The target is the bacterial putative metal-dependent hydrolase M3202_12780.

Target sequence: MDERYPIGLFESSEEPSSTAVKGWINEIERTPQALRTAVTGLDEEQLNTPYRAGGWTIRQVVHHLADSHLNAYMRFKLALTEDSPTIKPYNEQKWAELTDSQLPIDVSLQLIDALHERWVSLLRSLTPTDLEKAFFHPESGQVTLGWNIGNYAWHGKHHIAHITSLRVRKGW

Starting minibinder sequence: SQEERRKLIRDQIIEKSEAIFDELDEEYPDAEDGEYVPDPIITVVNADGNEISYDALFQKQDGEWKLMGYMN

The predicted pose of the binder on its target:
């Protein structure tokens, strides 16, 4: 396998340390406020600006975070209540093109606030045995909950970084 | 088989990533090792003929962009 294409995040042979998982949960807990800070003061024209050429607008990124993290939350609950359940992947691009992605971002900021409150409460309840539970993604295979916490801590942080980097580049 | 499904997805993502590496070098010429770009959203066609899009994660390591993973 080419070095440029390492095995995906889901295929690490080692379970994450409890310290790593606790740090990732803290990052997920901070995501709603970090997102609100990142979008503070943006007007409609700014919100409708792509974060890069050919990319999503800031508005689409905010709504995507709500969509993505809602799906993630449900997948955690499925994995905790069923034996390696199969989850349904979704077309992120087409979801971002639906009409609810044109709504004011506050709708999704409120959704993310409430969602992350329930999500973090759930994540902090997980035992080491729970962290080894998994769901089955039809396209990528088994995904353990411990690593999936890391995936979503990173996902939120990186999308927020795109917003803040755009603001720096534009002087907003 | 599940292996065949994963390979079909992986092969398309790898093919599209080759062009993305060039775009990242052009867009982020001063990126340092350790920098990440969750970009672009990669759309592929699964074994059932359905389009699936992924967040693809790239990181600069040892002077080169690498595909670190993709998630849906």
């Amino acid at each position: 396998m080419d070095e440029r294409y390492p095995i995906g995040l889901f295929e690490s042979s080692e379970e994450p340390s409890s310290t790593a998982v606790k740090g990732w949960i803290n990052e997920i807990e901070r995501t709603p406020q970090a997102l609100r800070t990142a979008v503070t003061g943006l007007d409609e024209e700014q919100l409708n600006t792509p974060y890069r050429a050919g990319g999503w607008t800031i508005r689409q990124v905010v709504h995507h975070l709500a969509d993505s993290h809602l799906n993630a939350y449900m997948r955690f609950k499925l994995a905790l209540t069923e034996d390696s359940p199969t989850i349904k992947p979704y077309n992120e691009q087409k979801w971002a093109e639906l009409t609810d992605s044109q709504l004011p971002i506050d709708v999704s900021l409120q959704l993310i606030d409430a969602l992350h409150e329930r999500w973090v409460s759930l994540l902090r309840s997980l035992t080491p045995t729970d962290l080894e539970k998994a769901f089955f993604h039809p396209e990528s295979g088994q995904v353990t909950l411990g690593w999936n916490i890391g995936n979503y801590a990173w996902h939120g942080k990186h999308h927020i970084a795109h917003i803040t980097s755009l603001r720096v580049r534009k002087g907003w | 088989s599940q292996e065949e499904r994963r390979k079909l997805i992986r092969d398309q993502i790898i093919e599209k990533s080759e062009a993305i590496f060039d775009e990242l070098d052009e867009e982020y010429p001063d990126a340092e090792d350790g920098e990440y770009v969750p970009d672009p959203i990669i759309t592929v066609v699964n074994a059932d003929g359905n389009e699936i899009s992924y967040d693809a994660l790239f990181q600069k390591q040892d002077g080169e962009w690498k595909l670190m993973g993709y998630m849906n």

All structures and binding effects described here are computed predictions, and none has been measured.

Design 1 makes the binder mutations S53D and E64Q, which are predicted to weaken binding. In the parent sequence, S53 on strand 2 hydrogen-bonds to target N91 and the backbone of E92 and Q93, while E64 on strand 3 forms a salt bridge with target R4. The variant cannot be placed reliably on the target, so its contacts are unknown. Adding a negative charge near target E92 and removing one beside R4 could both be costly.

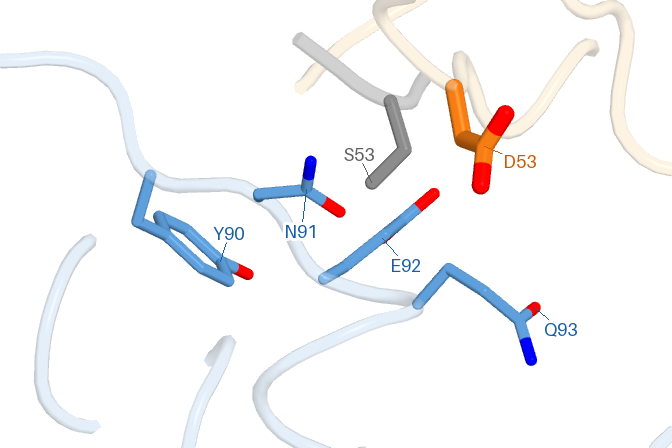
S53D near target Y90, N91, E92 and Q93, with the old side chain gray, the new one orange and target residues blue. Throughout, dashed lines are the polar contacts of just the one model drawn; the text follows the consensus of the predictions, so the two can differ.

Design 2 carries P38L and D39Q on strand 1, and predicted affinity decreases. Binder P38 rests against target H158 and H162, and binder D39 pairs with target R52. The new pose is uncertain, but leucine lacks proline's backbone constraint and glutamine cannot form a salt bridge, so either may contribute.

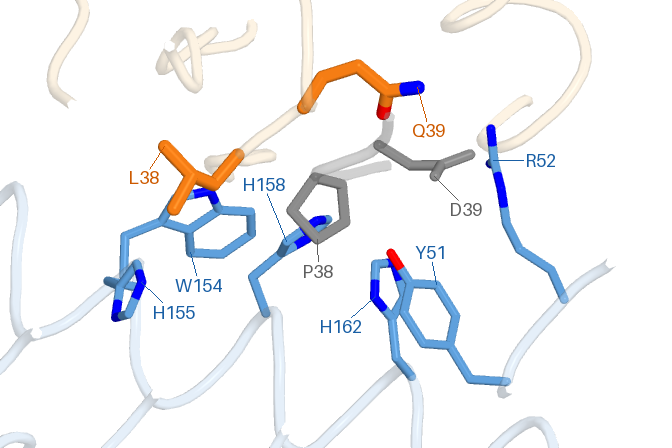
P38L and D39Q among target Y51, R52, H158 and H162.

Design 3 combines I14F, E27D and D39I and is expected to hurt badly. On helix 1 of the parent sequence, I14 lies against target Y5 and E27 forms a salt bridge with target R52, as D39 does from strand 1. Altering both acids may disturb that charged patch, although without a dependable pose the loss cannot be assigned to any one mutation.

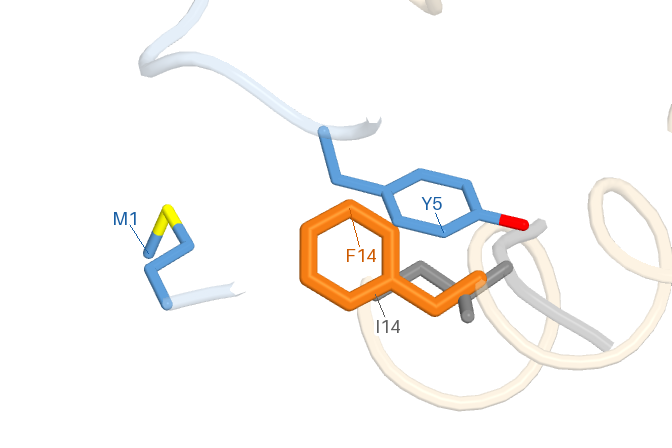
I14F beside target M1 and Y5, overlaid on the parent's pose.

In design 4, S17W and E18D are expected to reduce affinity. Both helix 1 positions face target Y5, which S17 touches and E18 hydrogen-bonds to. Tryptophan may crowd the tyrosine, or the shorter aspartate may fail to reach it; the model is too uncertain to say.

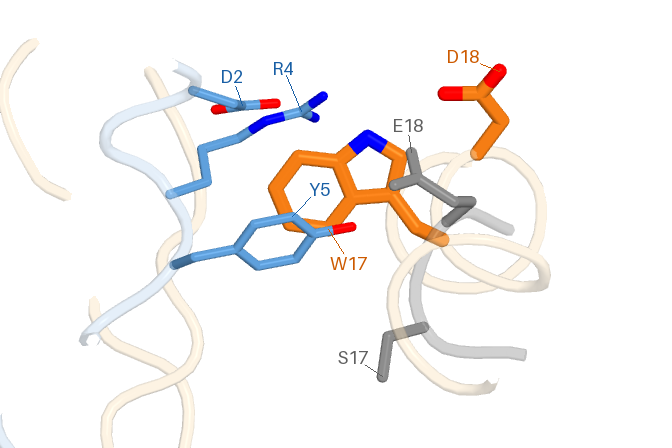
S17W and E18D near target D2, R4 and Y5.

Design 5 introduces D39I alone, which is predicted to weaken binding. No reliable pose emerges, but isoleucine cannot keep the aspartate's salt bridge to target R52. That pairing therefore seems useful, at least among the neighbours that the starting sequence provides.

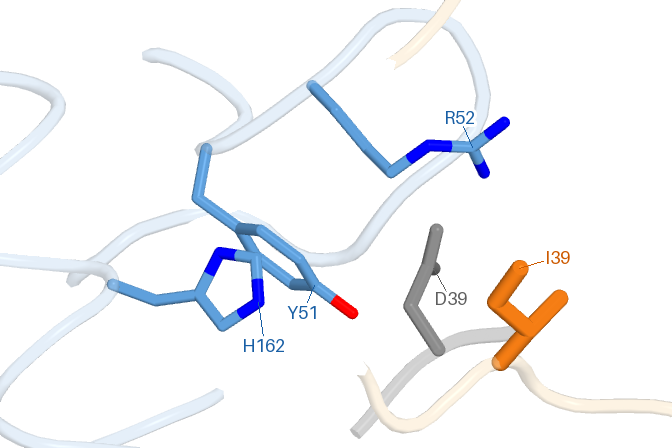
D39I with target Y51, R52 and H162, superimposed on the parent's pose.

With R6K, I9R and E18L in design 6, predicted affinity decreases. In the parent sequence, these helix 1 residues contact target S140, E139 and Y5, respectively. Leucine cannot supply the side-chain hydrogen bond to Y5, which is one possible cost. Arginine might in principle pair with target E139, but there is no trustworthy pose to show whether it does.

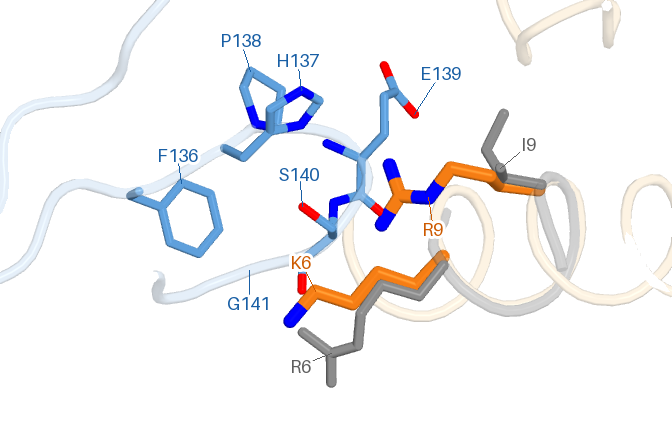
R6K and I9R along target residues F136 to G141, overlaid on the parent's pose.

Design 7 pairs S17W with D39H and is expected to reduce affinity sharply. A small residue beside target Y5 becomes very large, and an acidic partner of target R52 is removed. The new contacts are unresolved, but disturbing separate patches at once could account for the size of the drop.

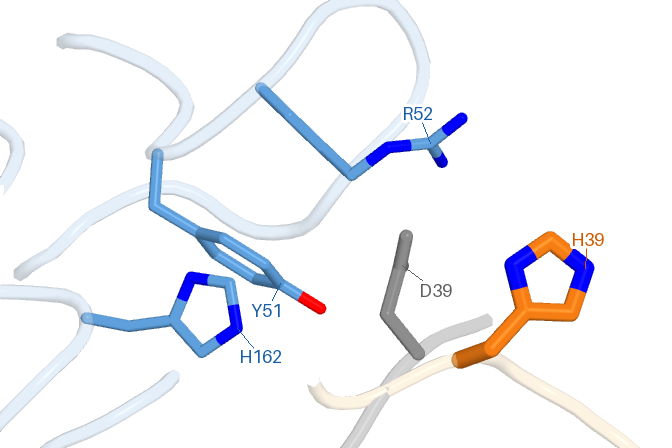
D39H near target Y51, R52 and H162, placed on the parent's pose.

Design 8, with R5Y and L57S, leaves predicted affinity about the same. On helix 1, tyrosine replaces the salt bridge to target E139 with hydrogen bonds to the backbone of P138 and E139 and packing along E139 to G141. On strand 2, serine keeps leucine's contact with target W154 and adds a hydrogen bond. The binder shifts, and its E23 loses a salt bridge to target R52. Gains and losses appear to cancel, and the starting sequence remains the parent.

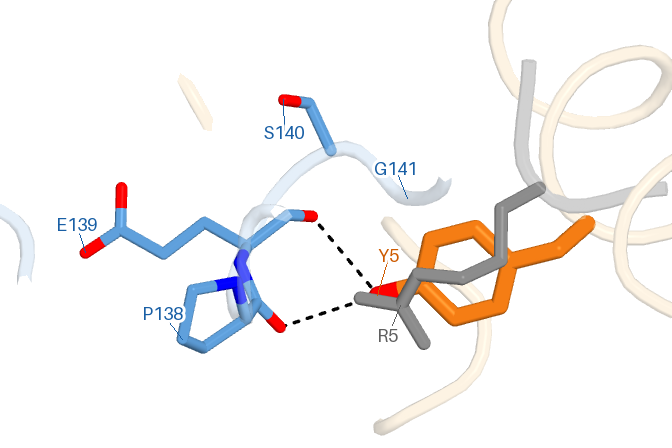
R5Y with target P138, E139, S140 and G141, the old binder overlaid on the new pose.

Y36W and S53N, in design 9, are expected to hurt. Binder Y36 on strand 1 lies against target H158, and binder S53 sits among hydrogen-bonding partners at target N91 to Q93. Both replacements are larger and may fit poorly, though the variant's placement is too doubtful to confirm this.

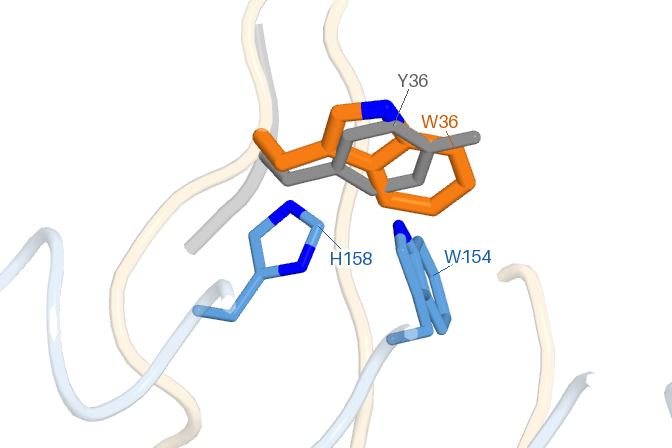
Y36W beside target W154 and H158, superimposed on the parent's pose.

Design 10 brings together R5K, P38F and N72Q and is predicted to weaken binding. Binder R5 pairs with target E139, and P38 meets target H158 and H162. The binder's terminal N72 touches target P89 and hydrogen-bonds with R75, Y90 and H137. With no clear pose, the cause stays open, although both designs that replace P38 fare worse.

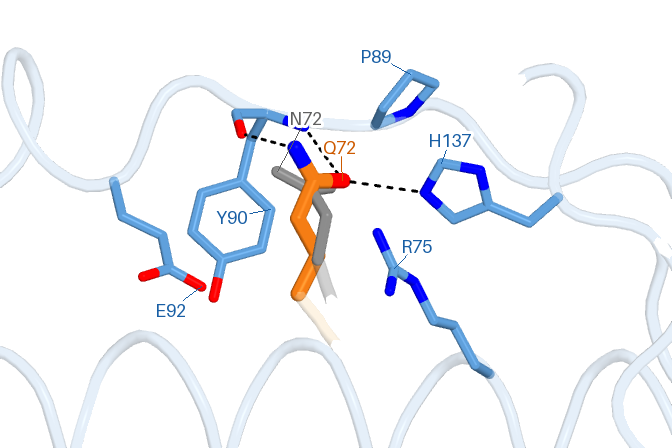
N72Q among target R75, P89, Y90, E92 and H137.

Design 11 carries I14F and Y36F, and predicted affinity increases. Binder F14 keeps the backbone hydrogen bond and packing with target Y5, and an aromatic ring may suit that tyrosine. Binder F36 no longer holds steadily to target H158 in this model, and N72 loses its backbone hydrogen bond to target H137. The contacts thus do not explain the gain, and neither mutation can be credited alone. This design becomes the parent sequence.

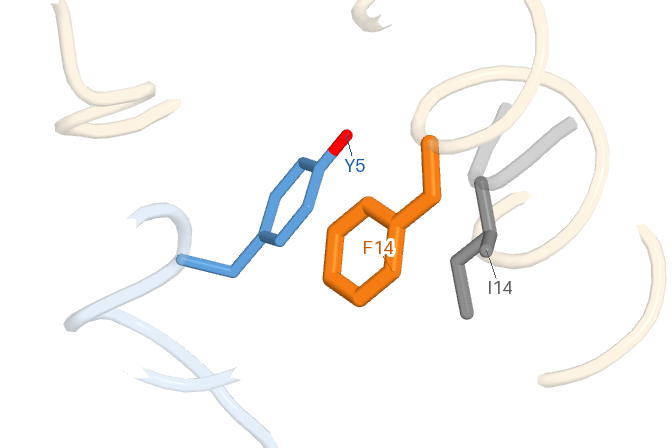
I14F beside target Y5.

In design 12, I9V, I41G and Y54F are expected to enhance affinity. Binder V9 on helix 1 and F54 on strand 2 both settle against target E139, which their predecessors only grazed. Glycine on strand 1 gives up isoleucine's contact with target W56 and just brushes Q93. Binder R5 and R6 also gain contacts with target P138 and E139, respectively, while Q2 loses some nearby. A closer fit around E139 may outweigh the lost packing. All three mutations are carried forward.

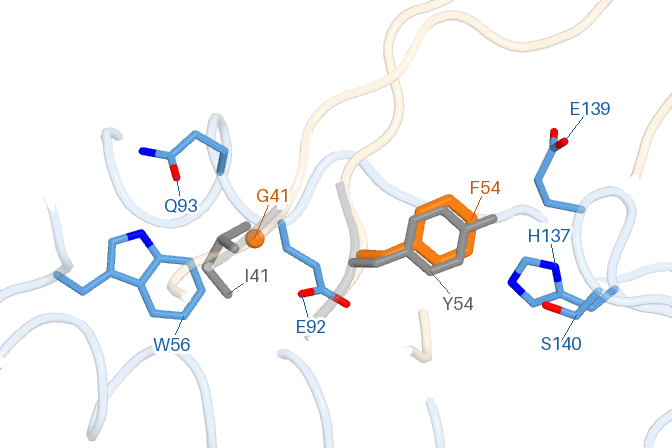
Y54F and I41G with target W56, E92, Q93, H137 and E139.

Design 13 makes the single mutation I52V on strand 2, which is expected to help. Isoleucine touches target P89 and E139, whereas valine keeps only E139. Removing a methylene group may relieve crowding, though the contacts alone do not establish why it helps. V52 joins the parent sequence.

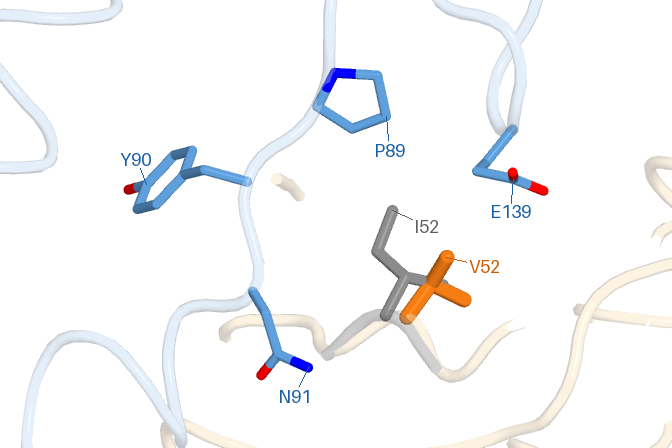
I52V near target P89, Y90, N91 and E139.

Design 14 combines E27D, Y28F and D39I and is predicted to strengthen binding. In the loop after helix 1, binder Y28 touches only target R169, whereas F28 lies across H162, L166 and R169, a partly nonpolar surface that may suit a ring without a hydroxyl. Binder D27 and I39 both give up salt bridges to target R52, but D27 keeps a hydrogen bond to the backbone of target A53, and I39 leans on the arginine. Elsewhere, binder D30 gains a salt bridge to target R169, P38 meets target H158, and the G41 backbone bonds to target E92.

This design becomes the parent sequence. Notice that it contains D39I, expected to hurt on its own in design 5, and indeed every mutation of design 3. Their effects appear to depend on the surrounding sequence, with the new contacts perhaps making those salt bridges dispensable.

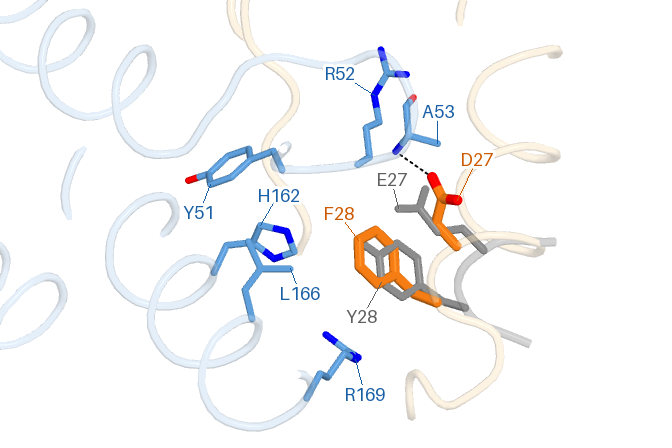
Y28F and E27D with target R52, A53, H162, L166 and R169.

With Q2Y, F21Q and K66L in design 15, predicted affinity decreases greatly. Binder Y2 on helix 1 keeps target F136 and trades a hydrogen bond to P138 for contacts with S140 and G141. However, Q21 on the same helix loses phenylalanine's packing with target R4 and Y5, and L66 on strand 3 loses lysine's hold on target E3 and R4. Binder S17 and E18 also release target Y5, and D30 parts from target R169. A loosened grip on the target's N-terminal segment is a likely cause, and the parent sequence is retained.

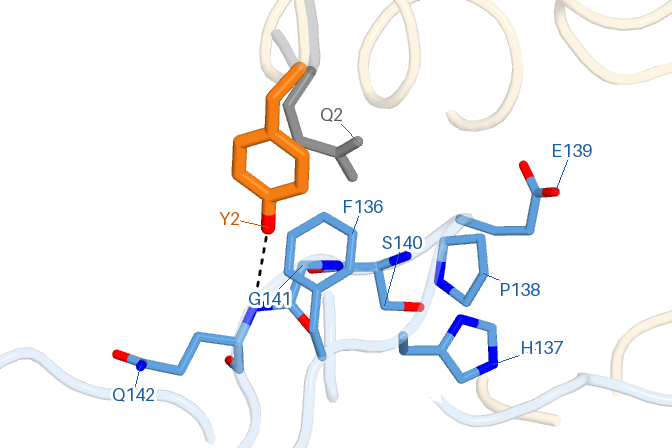
Q2Y along target residues F136 to Q142.

The best overall is design 14, predicted to bind far more strongly than the start. It carries I9V, I14F, E27D, Y28F, Y36F, D39I, I41G, I52V and Y54F.

Its sequence: SQEERRKLVRDQIFEKSEAIFDELDEDFPDAEDGEFVPIPGITVVNADGNEVSFDALFQKQDGEWKLMGYMN

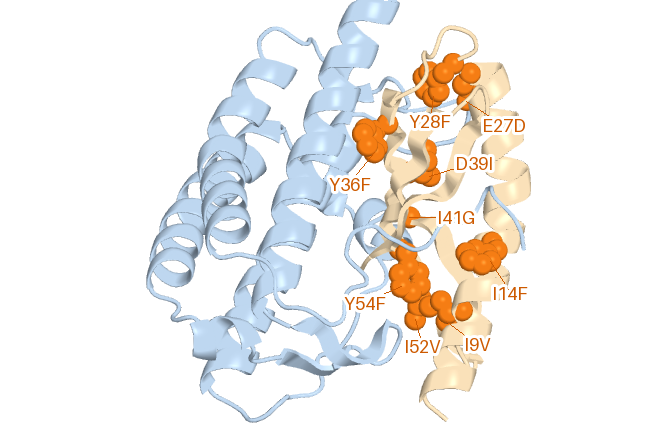
The whole final complex, with the target pale blue, the binder pale orange and side chains that differ from the start as orange spheres.

The predictions favor a binder that holds the target's N-terminal segment, E3 to Y5. This grip uses aromatic rings at binder positions 14 and 21, a small residue at 17, glutamates at 18 and 64, and lysine at 66. Around target E139, they favor compact valines at binder positions 9 and 52 and phenylalanine at 54, with arginine at 5 providing a salt bridge that appears replaceable. Along the target helix from H158 to R169, the preferred binder offers phenylalanines at 28 and 36, aspartate at 30 and proline at 38. Near target N91 to Q93, it stays small, with glycine at 41 and serine at 53.

The predictions argue against adding bulk at binder positions 17, 38 or 53, and against stripping contacts from target R4 and Y5. An acid at binder position 39 is best kept unless other contacts can compensate. Apart from I52V and D39I, these preferences come from grouped mutations, so they are best supported in the combinations shown.